A nanobody against a YhcG N-terminal domain-containing protein

The site on this YhcG N-terminal domain-containing protein from Streptomycetaceae poses a mixed chemical problem. It combines a helical surface, where small hydrophobic patches lie among charged side chains, with a loop that offers leucines, aspartates and exposed backbone. A binder has to cover the greasy parts without leaving the polar groups beside them unsatisfied.

The target sequence is: MPVYQQEQLLGLDDIQRVQQPAIHPGQSIQQRFEAFHALNPWVLRHLEALTQDCVAKGFRRVGIGMLFELLRWRYGEATHGDAFRLNNNFRSRYVRLLIERHPEWARLFETRALRAA

The starting nanobody, of 122 residues, is: ELQLVESGGGLVQAGGSLTVSCAASGRSIALFRFAWSRQAPGKERELVAGIGVIGNTKYADTVKGRFTISRDNAKNTLYLQMNSLKPEDTAMYYCAAQELPPRGGVTTPVYWGQGTQVTVSG

In silico complex, binder last:
């Protein structure tokens, strides 16, 4: 049976269910992030789309925390109430990946905390 | 307020290729889902290809392997590359867009272009 039947413009796979990697003792935050991102590459792409929309709306600054909350909201809606378990320690790692893909966004994500780190 | 204008249609020989484009204006397309649909004379409009916000795609069985949908958010433009064209691909081709809703339970409108004619002879 075709998986795509009756999914017109409304039936989207823009949100996928999060797959949680196994957690091993002694893993660094970076190692945990890499495992999570490998299983859930769609998360970065969705954050990218949200950032592009903010830029188009004229935002001069964008907080990764705001983007996480927007994604959590969309995830709960698309999965009919499932909690989006995104580790807040991944925020800076996602910002780095977004800036790697879009170097012009470096100033967009600047905050006092990032500069002080 | 999103406006969609298709272009690039025309007459092409069977077995040939053609790219149609859909230029969006008035709003950024970054959070829009898109589709190409087509309608041949005397037939109902049918979905040809769709593309989501993260670049996920789907295709009607009749065009799989021959057609490719893509988007360029920086240019606010959607594309359909059509290869190995057949006379039965002759139709008016329409782009359609729908913004992801900001919250649950909200239905967002579907925006349609005016269409571009593709005619495959031969």
């Amino acid at each position: 049976m075709p998986v795509y039947q009756q999914e017109q413009l409304l039936g989207l796979d823009d949100i996928q269910r999060v797959q949680q990697p196994a957690i091993h003792p002694g893993q660094s935050i970076q190692q945990r992030f890499e495992a999570f991102h490998a299983l859930n590459p769609w998360v970065l792409r969705h954050l990218e789309a949200l950032t592009q929309d903010c830029v188009a709306k004229g935002f001069r600054r964008v907080g990764i925390g705001m983007l996480f909350e927007l994604l959590r909201w969309r995830y709960g809606e698309a999965t009919h109430g499932d909690a989006f378990r995104l580790n807040n320690n991944f925020r800076s790692r996602y910002v780095r990946l977004l800036i790697e893909r879009h170097p012009e966004w470096a100033r967009l994500f600047e905050t006092r905390a990032l500069r002080a780190a | 307020e999103l406006q969609l204008v298709e272009s690039g249609g025309g007459l092409v020989q069977a077995g040939g290729s053609l790219t149609v484009s859909c230029a969006a204006s008035g709003r950024s397309i970054a959070l829009f889902r898109f589709a190409w649909s087509r309608q041949a004379p005397g037939k109902e409009r049918e979905l040809v290809a769709g593309i989501g916000v993260i670049g996920n795609t789907k295709y009607a069985d009749t065009v799989k392997g021959r057609f490719t949908i893509s988007r360029d958010n920086a240019k606010n433009t959607l594309y359909l590359q059509m290869n190995s064209l057949k006379p039965e691909d002759t139709a008016m081709y329409y782009c359609a867009a729908q913004e992801l809703p900001p919250r649950g339970g909200v239905t967002t409108p579907v925006y349609w272009g005016q269409g571009t004619q593709v005619t495959v002879s031969g």

All structures and binding outcomes here are computed predictions, and none comes from an experiment. Residues are numbered sequentially along each chain, not by an antibody scheme.

In the starting model, CDR1 sets Ala30 and Leu31 against the helix around target Asp53, while its Arg33 forms a salt bridge with target Asp14. CDR2 spans target Asp13, Asp14, Arg45 and His46, and CDR3 reaches target Trp73, Arg74 and Glu77.

Trial 1. The sequence containing S28T/K58I is predicted to bind more tightly than the starting design. In CDR1, Ser28 only grazes target Asp53 and Ala56, whereas threonine hydrogen-bonds to the aspartate and rests against the alanine. In CDR2, Lys58 hardly reaches target Gly11, whereas isoleucine finds a hydrophobic partner in target Leu12. Either change could account for the gain, and both are carried forward in the current lead.

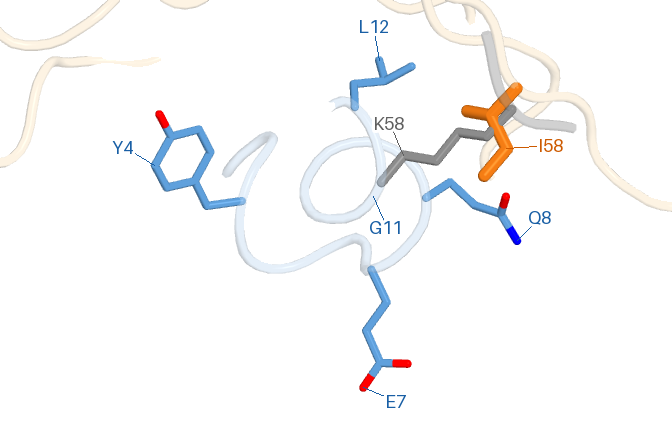
K58I near target Gly11 and Leu12, with the old side chain in gray, the new one in orange and target residues in blue. Dashes in these pictures mark polar contacts in a single prediction; the text counts only contacts that most of the models share.

Trial 2. With R103Y present, the binder's hold on the target is expected to stay about the same. This CDR3 position lies against target Trp73 as either arginine or tyrosine. Both offer a flat group to the indole, which may explain why they are interchangeable here. The current lead keeps arginine.

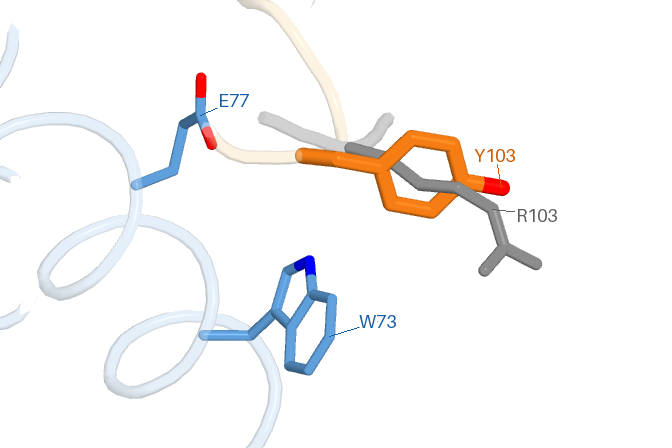
R103Y beside target Trp73 and Glu77.

Trial 3. After T28D, predicted binding is greatly reduced. Thr28 hydrogen-bonds to target Asp53 and touches Ala56, but the aspartate variant cannot be placed reliably. The likely trouble is that a hydrogen-bond donor gives way to a carboxylate facing another carboxylate. Threonine stays.

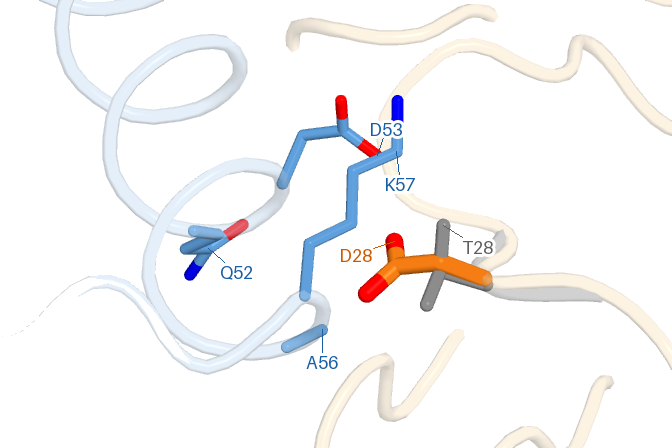
T28D laid onto the earlier design's pose, near target Asp53, Ala56 and Lys57.

Trial 4. L100P makes the binder superior to the current lead in modelled binding. Leucine and proline at this CDR3 position both contact target Asp14, but the binder shifts as a whole. Framework Ser37 gains a hydrogen bond to target Tyr4, framework Leu47 settles against the same ring, and binder Arg33 meets target Leu9. Binder Gly104 loses its backbone hydrogen bond to target Glu77. Proline restricts the backbone, so it may favor a loop shape that lets the framework engage. The change is kept.

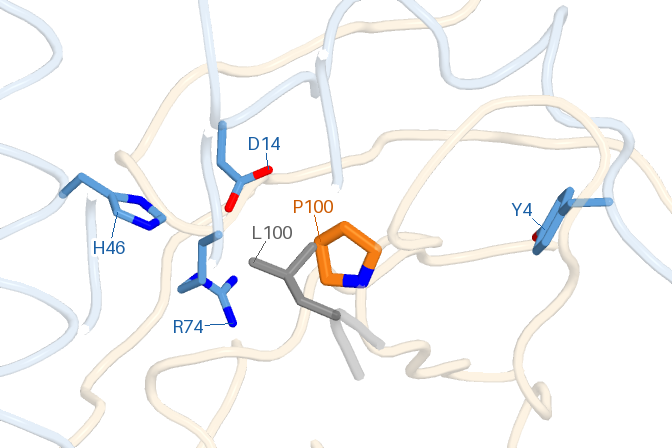
L100P with target Tyr4, Asp14, His46 and Arg74.

Trial 5. The sequence containing L31F/V106T is predicted to bind far more loosely. In the current lead, Leu31 sits among target Ala49, Leu50 and Asp53, while Val106 in CDR3 only brushes target Gln6. The variant has no dependable binding geometry. An aromatic ring may be too bulky for the helical patch, but the two changes are not separated, and both are dropped.

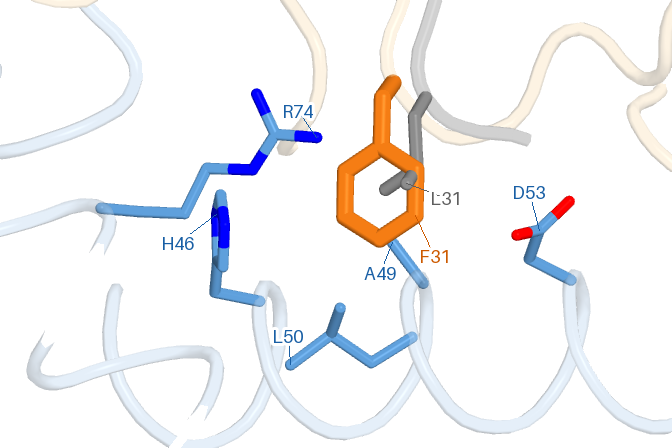
L31F among target Ala49, Leu50, Asp53 and Arg74.

Trial 6. With V53A present, the binder's hold is expected to loosen. Val53 in CDR2 leans on target Asp14, whereas alanine scarcely reaches Asp14 or Ala49. Binder Asn56 and Ile58 also lose their contacts with target Gly11, and binder Ser37 its hydrogen bond to target Tyr4. Valine's extra bulk probably helps seat CDR2 along the target loop, and it is retained.

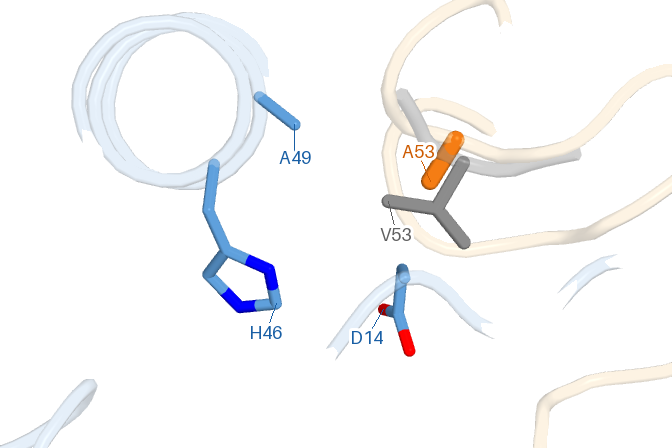
V53A near target Asp14, His46 and Ala49.

Trial 7. After N56M, computed binding falls sharply. Asn56 in CDR2 hydrogen-bonds to the backbone of target Gly11 and Asp13 and lies against Leu12. Methionine keeps only the leucine contact, the pose shifts, and binder Ser37 loses its bond to target Tyr4. A new backbone hydrogen bond from binder Val53 to target Asp14 does not compensate. The exposed target backbone seems to need a polar partner, so asparagine stays.

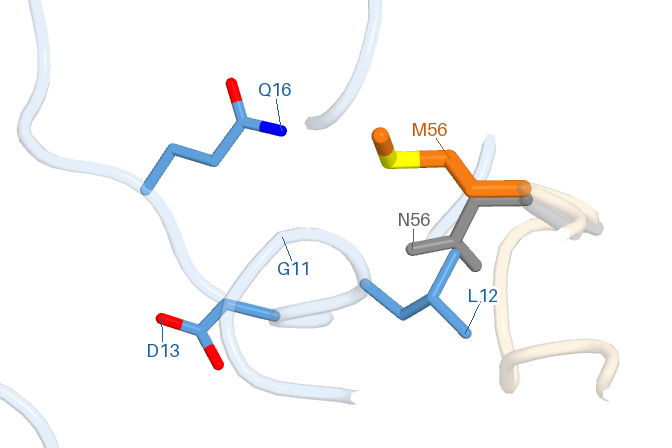
N56M beside target Gly11, Leu12 and Asp13.

Trial 8. R103A/V110W is predicted to make a better binder than the current lead. Both positions are in CDR3. Arg103 by now touches target His80, and alanine contacts both His80 and Ala78. Val110 has no consistent partner, whereas tryptophan reaches target Tyr4 and Leu9, a hydrophobic surface suited to a broad ring. Framework Trp112 also picks up target Pro2, although binder Pro102 loses a backbone hydrogen bond to target Ala78. This trial alone cannot divide the credit, and both changes go forward.

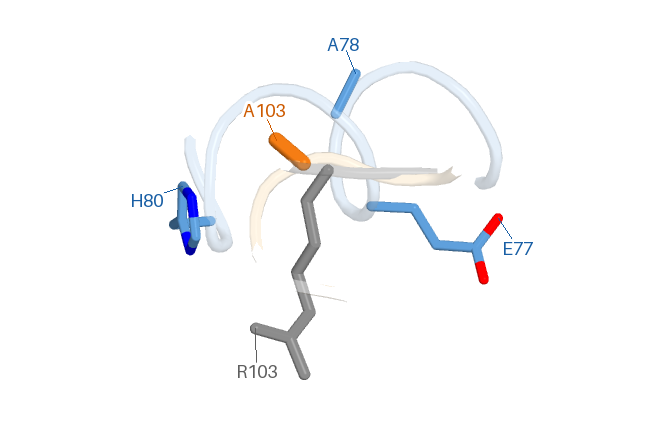
R103A with target Glu77, Ala78 and His80.

Trial 9. The sequence containing W110V is predicted to bind more loosely. Valine touches target Pro2 but gives up Tyr4 and Leu9, and framework Arg45 and Trp112 both lose contact with that proline. Because Ala103 remains, this reversion isolates position 110 and shows that tryptophan contributes in its own right, presumably through its reach and area. Trp110 is kept.

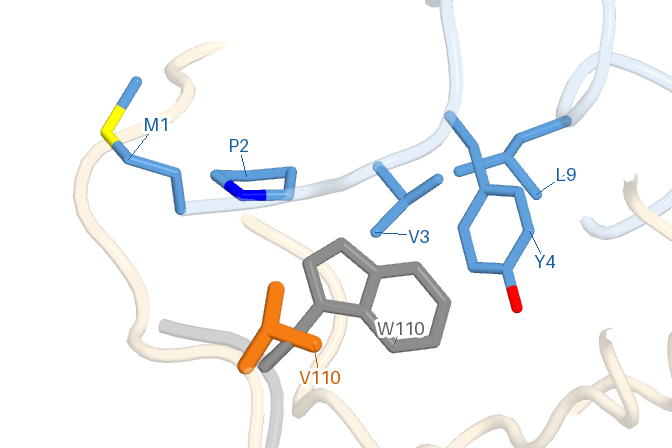
W110V near target Pro2, Tyr4 and Leu9.

Trial 10. With N56I present, the modelled hold loosens drastically. Asn56 in the current lead hydrogen-bonds to the backbone of target Gly11, Leu12 and Asp13. The isoleucine side chain can make no such bonds, and no convincing complex emerges. As with methionine, hydrophobic surface appears to be a poor substitute for the amide, and the change is discarded.

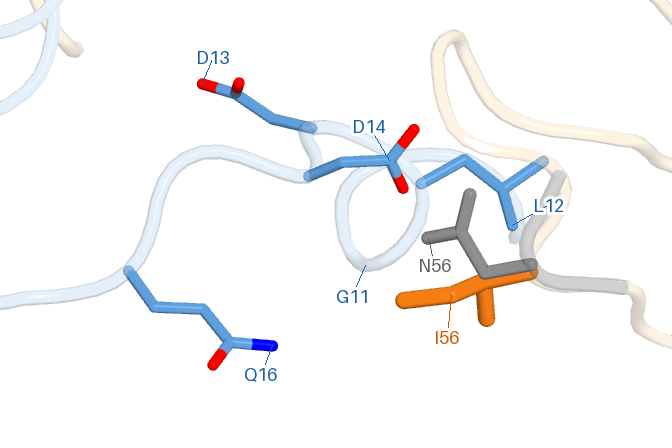
N56I alongside target Gly11, Leu12, Asp13 and Asp14.

Trial 11. After V53K/I54D, predicted binding is much weaker. Val53 rests on target Asp14, and its CDR2 neighbor Ile54 fits among target Asp14, Trp42, Arg45 and His46. With both positions charged, the binder's placement becomes uncertain. Burying charges is costly, and the new aspartate may also repel target Asp14, but neither change can be blamed individually. Neither is kept.

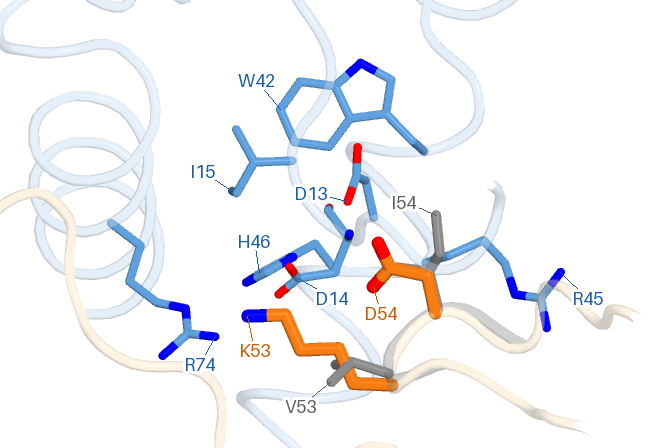
V53K/I54D laid onto the earlier design's pose, near target Asp14, Trp42, Arg45 and His46.

Trial 12. L31I leaves the binder far inferior to the current lead in computed binding. Isoleucine retains target Leu50 and Asp53 but loses Ala49, and binder Thr28 and Ala30 both let go of target Asp53. Binder Glu99 gains a salt bridge to target Arg74, but binder Arg27 comes close to the like charge of target Lys57. The isomers are the same size, so branching next to the backbone probably disturbs the fit of CDR1. Leucine stays.

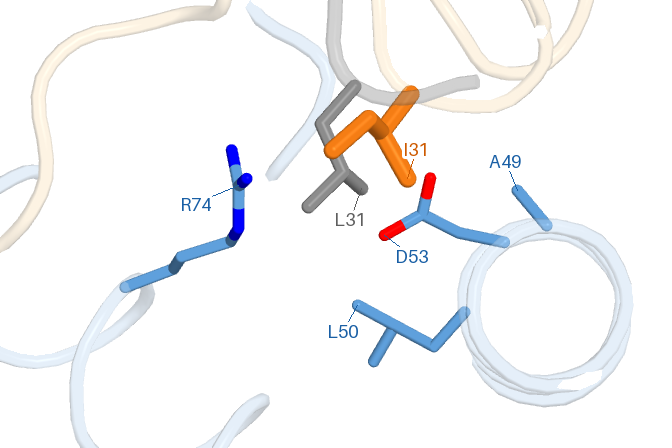
L31I with target Ala49, Leu50, Asp53 and Arg74.

Trial 13. The sequence containing A30Y is predicted to bind less tightly. Tyrosine preserves this CDR1 position's contacts with target Gln52 and Asp53 and adds Ala56. Across the interface, however, binder Asn56 loses its hydrogen bonds to the backbone of target Gly11 and Leu12. A larger residue against the helix may compromise the fit at the loop, and the current lead keeps alanine.

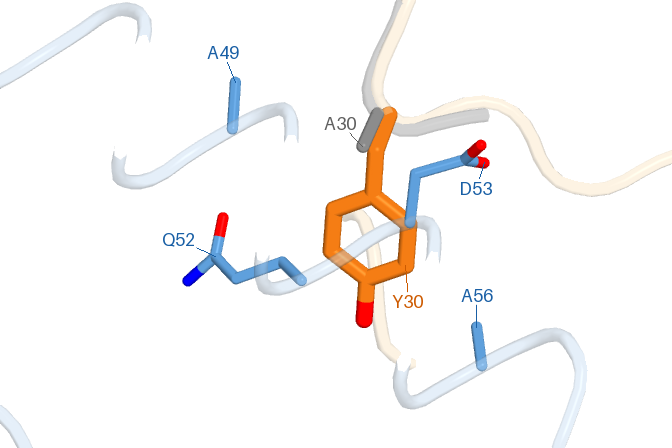
A30Y beside target Gln52, Asp53 and Ala56.

Trial 14. With P101N present, the binder's hold is expected to tighten. Pro101 in CDR3 has no persistent target contact, and asparagine only skims target Asp14. The larger differences lie elsewhere: binder Arg33 gains a salt bridge to target Asp14 and a hydrogen bond to the Leu12 backbone, and binder Ile58 meets target Leu9. Some contacts go, including binder Ile54 with target Asp14 and the bond from binder Asn56 to target Leu12. The benefit looks indirect, perhaps arising from a less constrained CDR3. Asn101 joins the current lead.

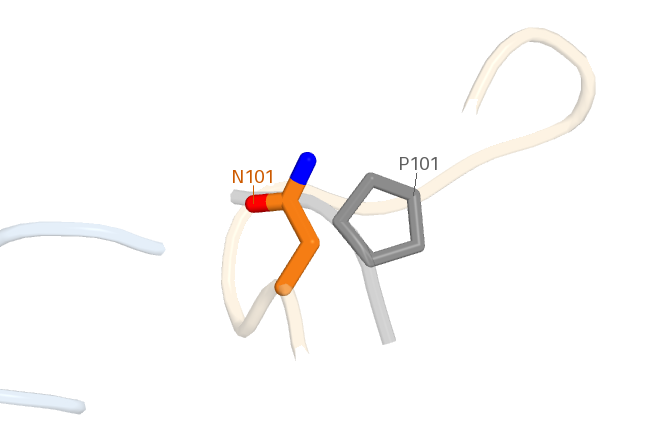
P101N, with no target residue close enough to be drawn.

Trial 15. After A30M, modelled binding is greatly reduced. Like tyrosine, methionine adds target Ala56 to Gln52 and Asp53 while contacts elsewhere suffer. Binder Arg33 loses its bonds to target Leu12 and Asp14, and binder Thr28 leaves target Lys57. Extra bulk again seems to unsettle the interface, although size alone does not explain why methionine costs more than tyrosine. Alanine stays.

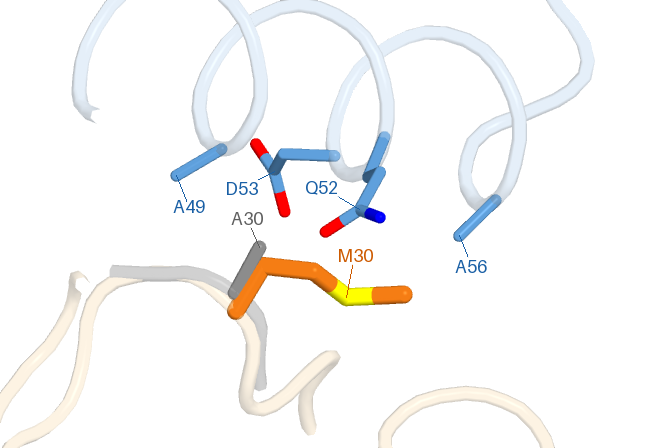
A30M near target Gln52, Asp53 and Ala56.

Trial 16. A35L/I54Y is predicted to make the binder much poorer than the current lead. Ala35 in CDR1 lies just within reach of target Tyr4, and leucine engages both Tyr4 and Leu9. Tyrosine at 54 keeps target Trp42, Arg45 and His46 and adds Asp13 and Asp14. Yet the pose moves, binder Arg33 loses its hydrogen bond to target Leu12, and framework Leu47 leaves target Gln8. One or both larger residues may push the binder out of position, and the pair is dropped.

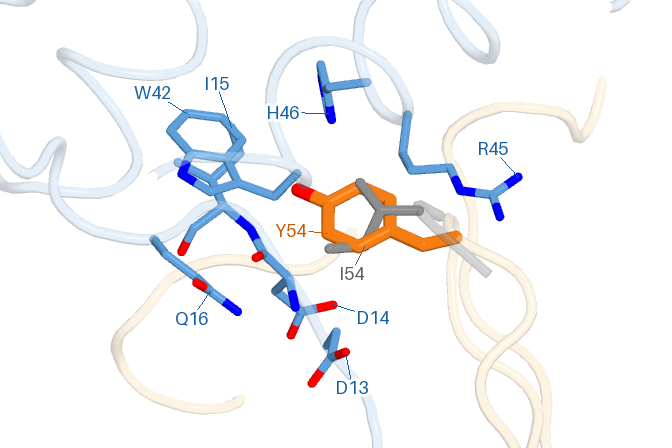
I54Y among target Asp13, Asp14, Trp42, Arg45 and His46.

Trial 17. The sequence containing A35G/N101S is predicted to bind far more loosely. Ala35 and Asn101 make only glancing contact with target Tyr4 and Asp14, respectively, and their replacements make none that lasts. The binder shifts, separating framework Ser37 and Leu47 from target Tyr4 and breaking the bond from binder Arg33 to target Leu12. One or both original residues may support the binder's own conformation, and both are retained.

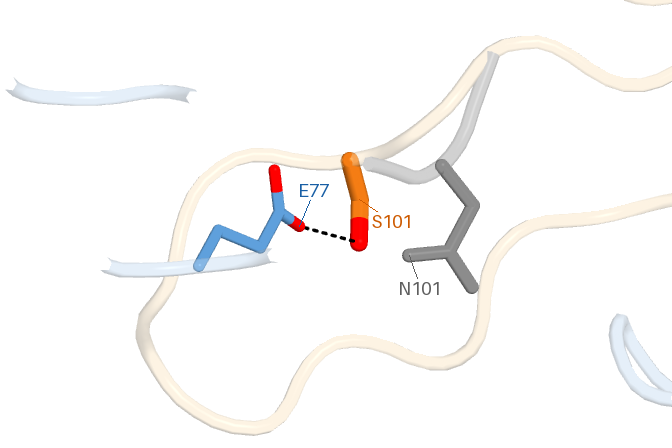
N101S with target Glu77.

Trial 18. With I54Q/N56Y present, the computed hold loosens severely. Ile54 covers target Trp42, Arg45 and His46, and Asn56 bonds to the backbone of target Gly11 and Asp13, but the variant finds no well-defined position. Losing the compact amide is consistent with the other results at 56, although a polar glutamine at 54 could also contribute. The current lead is unchanged.

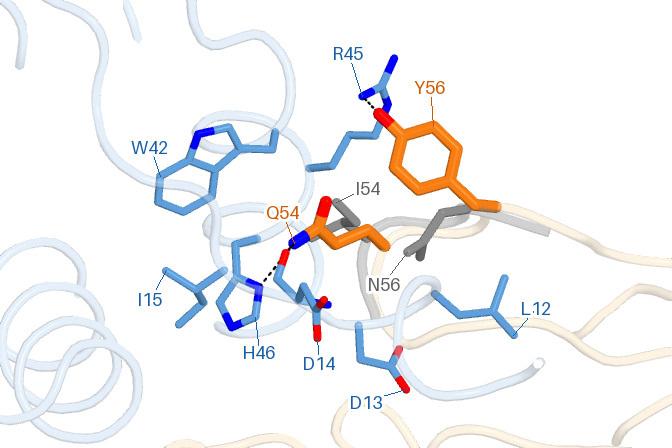
I54Q/N56Y near target Leu12, Asp13, Trp42, Arg45 and His46.

The best design overall comes from trial 14 and carries S28T/K58I/L100P/P101N/R103A/V110W. It is predicted to bind far better than the start, with a confidently modelled interface.

Its sequence is: ELQLVESGGGLVQAGGSLTVSCAASGRTIALFRFAWSRQAPGKERELVAGIGVIGNTIYADTVKGRFTISRDNAKNTLYLQMNSLKPEDTAMYYCAAQEPNPAGGVTTPWYWGQGTQVTVSG

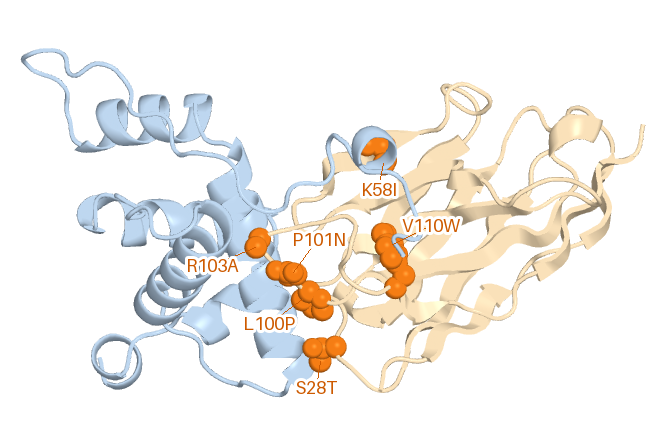
The final complex, with the target in pale blue, the binder in pale orange and side chains that differ from the start as orange spheres.

Against the target helix around Asp53, the predictions favor a closely fitted CDR1: a hydrogen-bonding threonine at 28, a small alanine at 30 and leucine at 31. Along the target loop from Gly11 to Asp14, they favor binder Asn56 for the backbone and Arg33 for the carboxylate, flanked by aliphatic Val53 and Ile58, while Ile54 covers target Trp42, Arg45 and His46. Around target Tyr4, they favor a large aromatic residue at binder position 110, supported by framework Ser37, Leu47 and Trp112. Binder Pro100 and Asn101 appear to help by positioning other residues.

The predictions argue against an acid at binder position 28, larger residues at 30, beta branching at 31, smaller ones at 53 or 110, and hydrophobic replacements at 56. Charging 53 and 54 together also fares badly. Added local contact is no guarantee of better predicted binding, particularly when it costs hydrogen bonds to the target loop.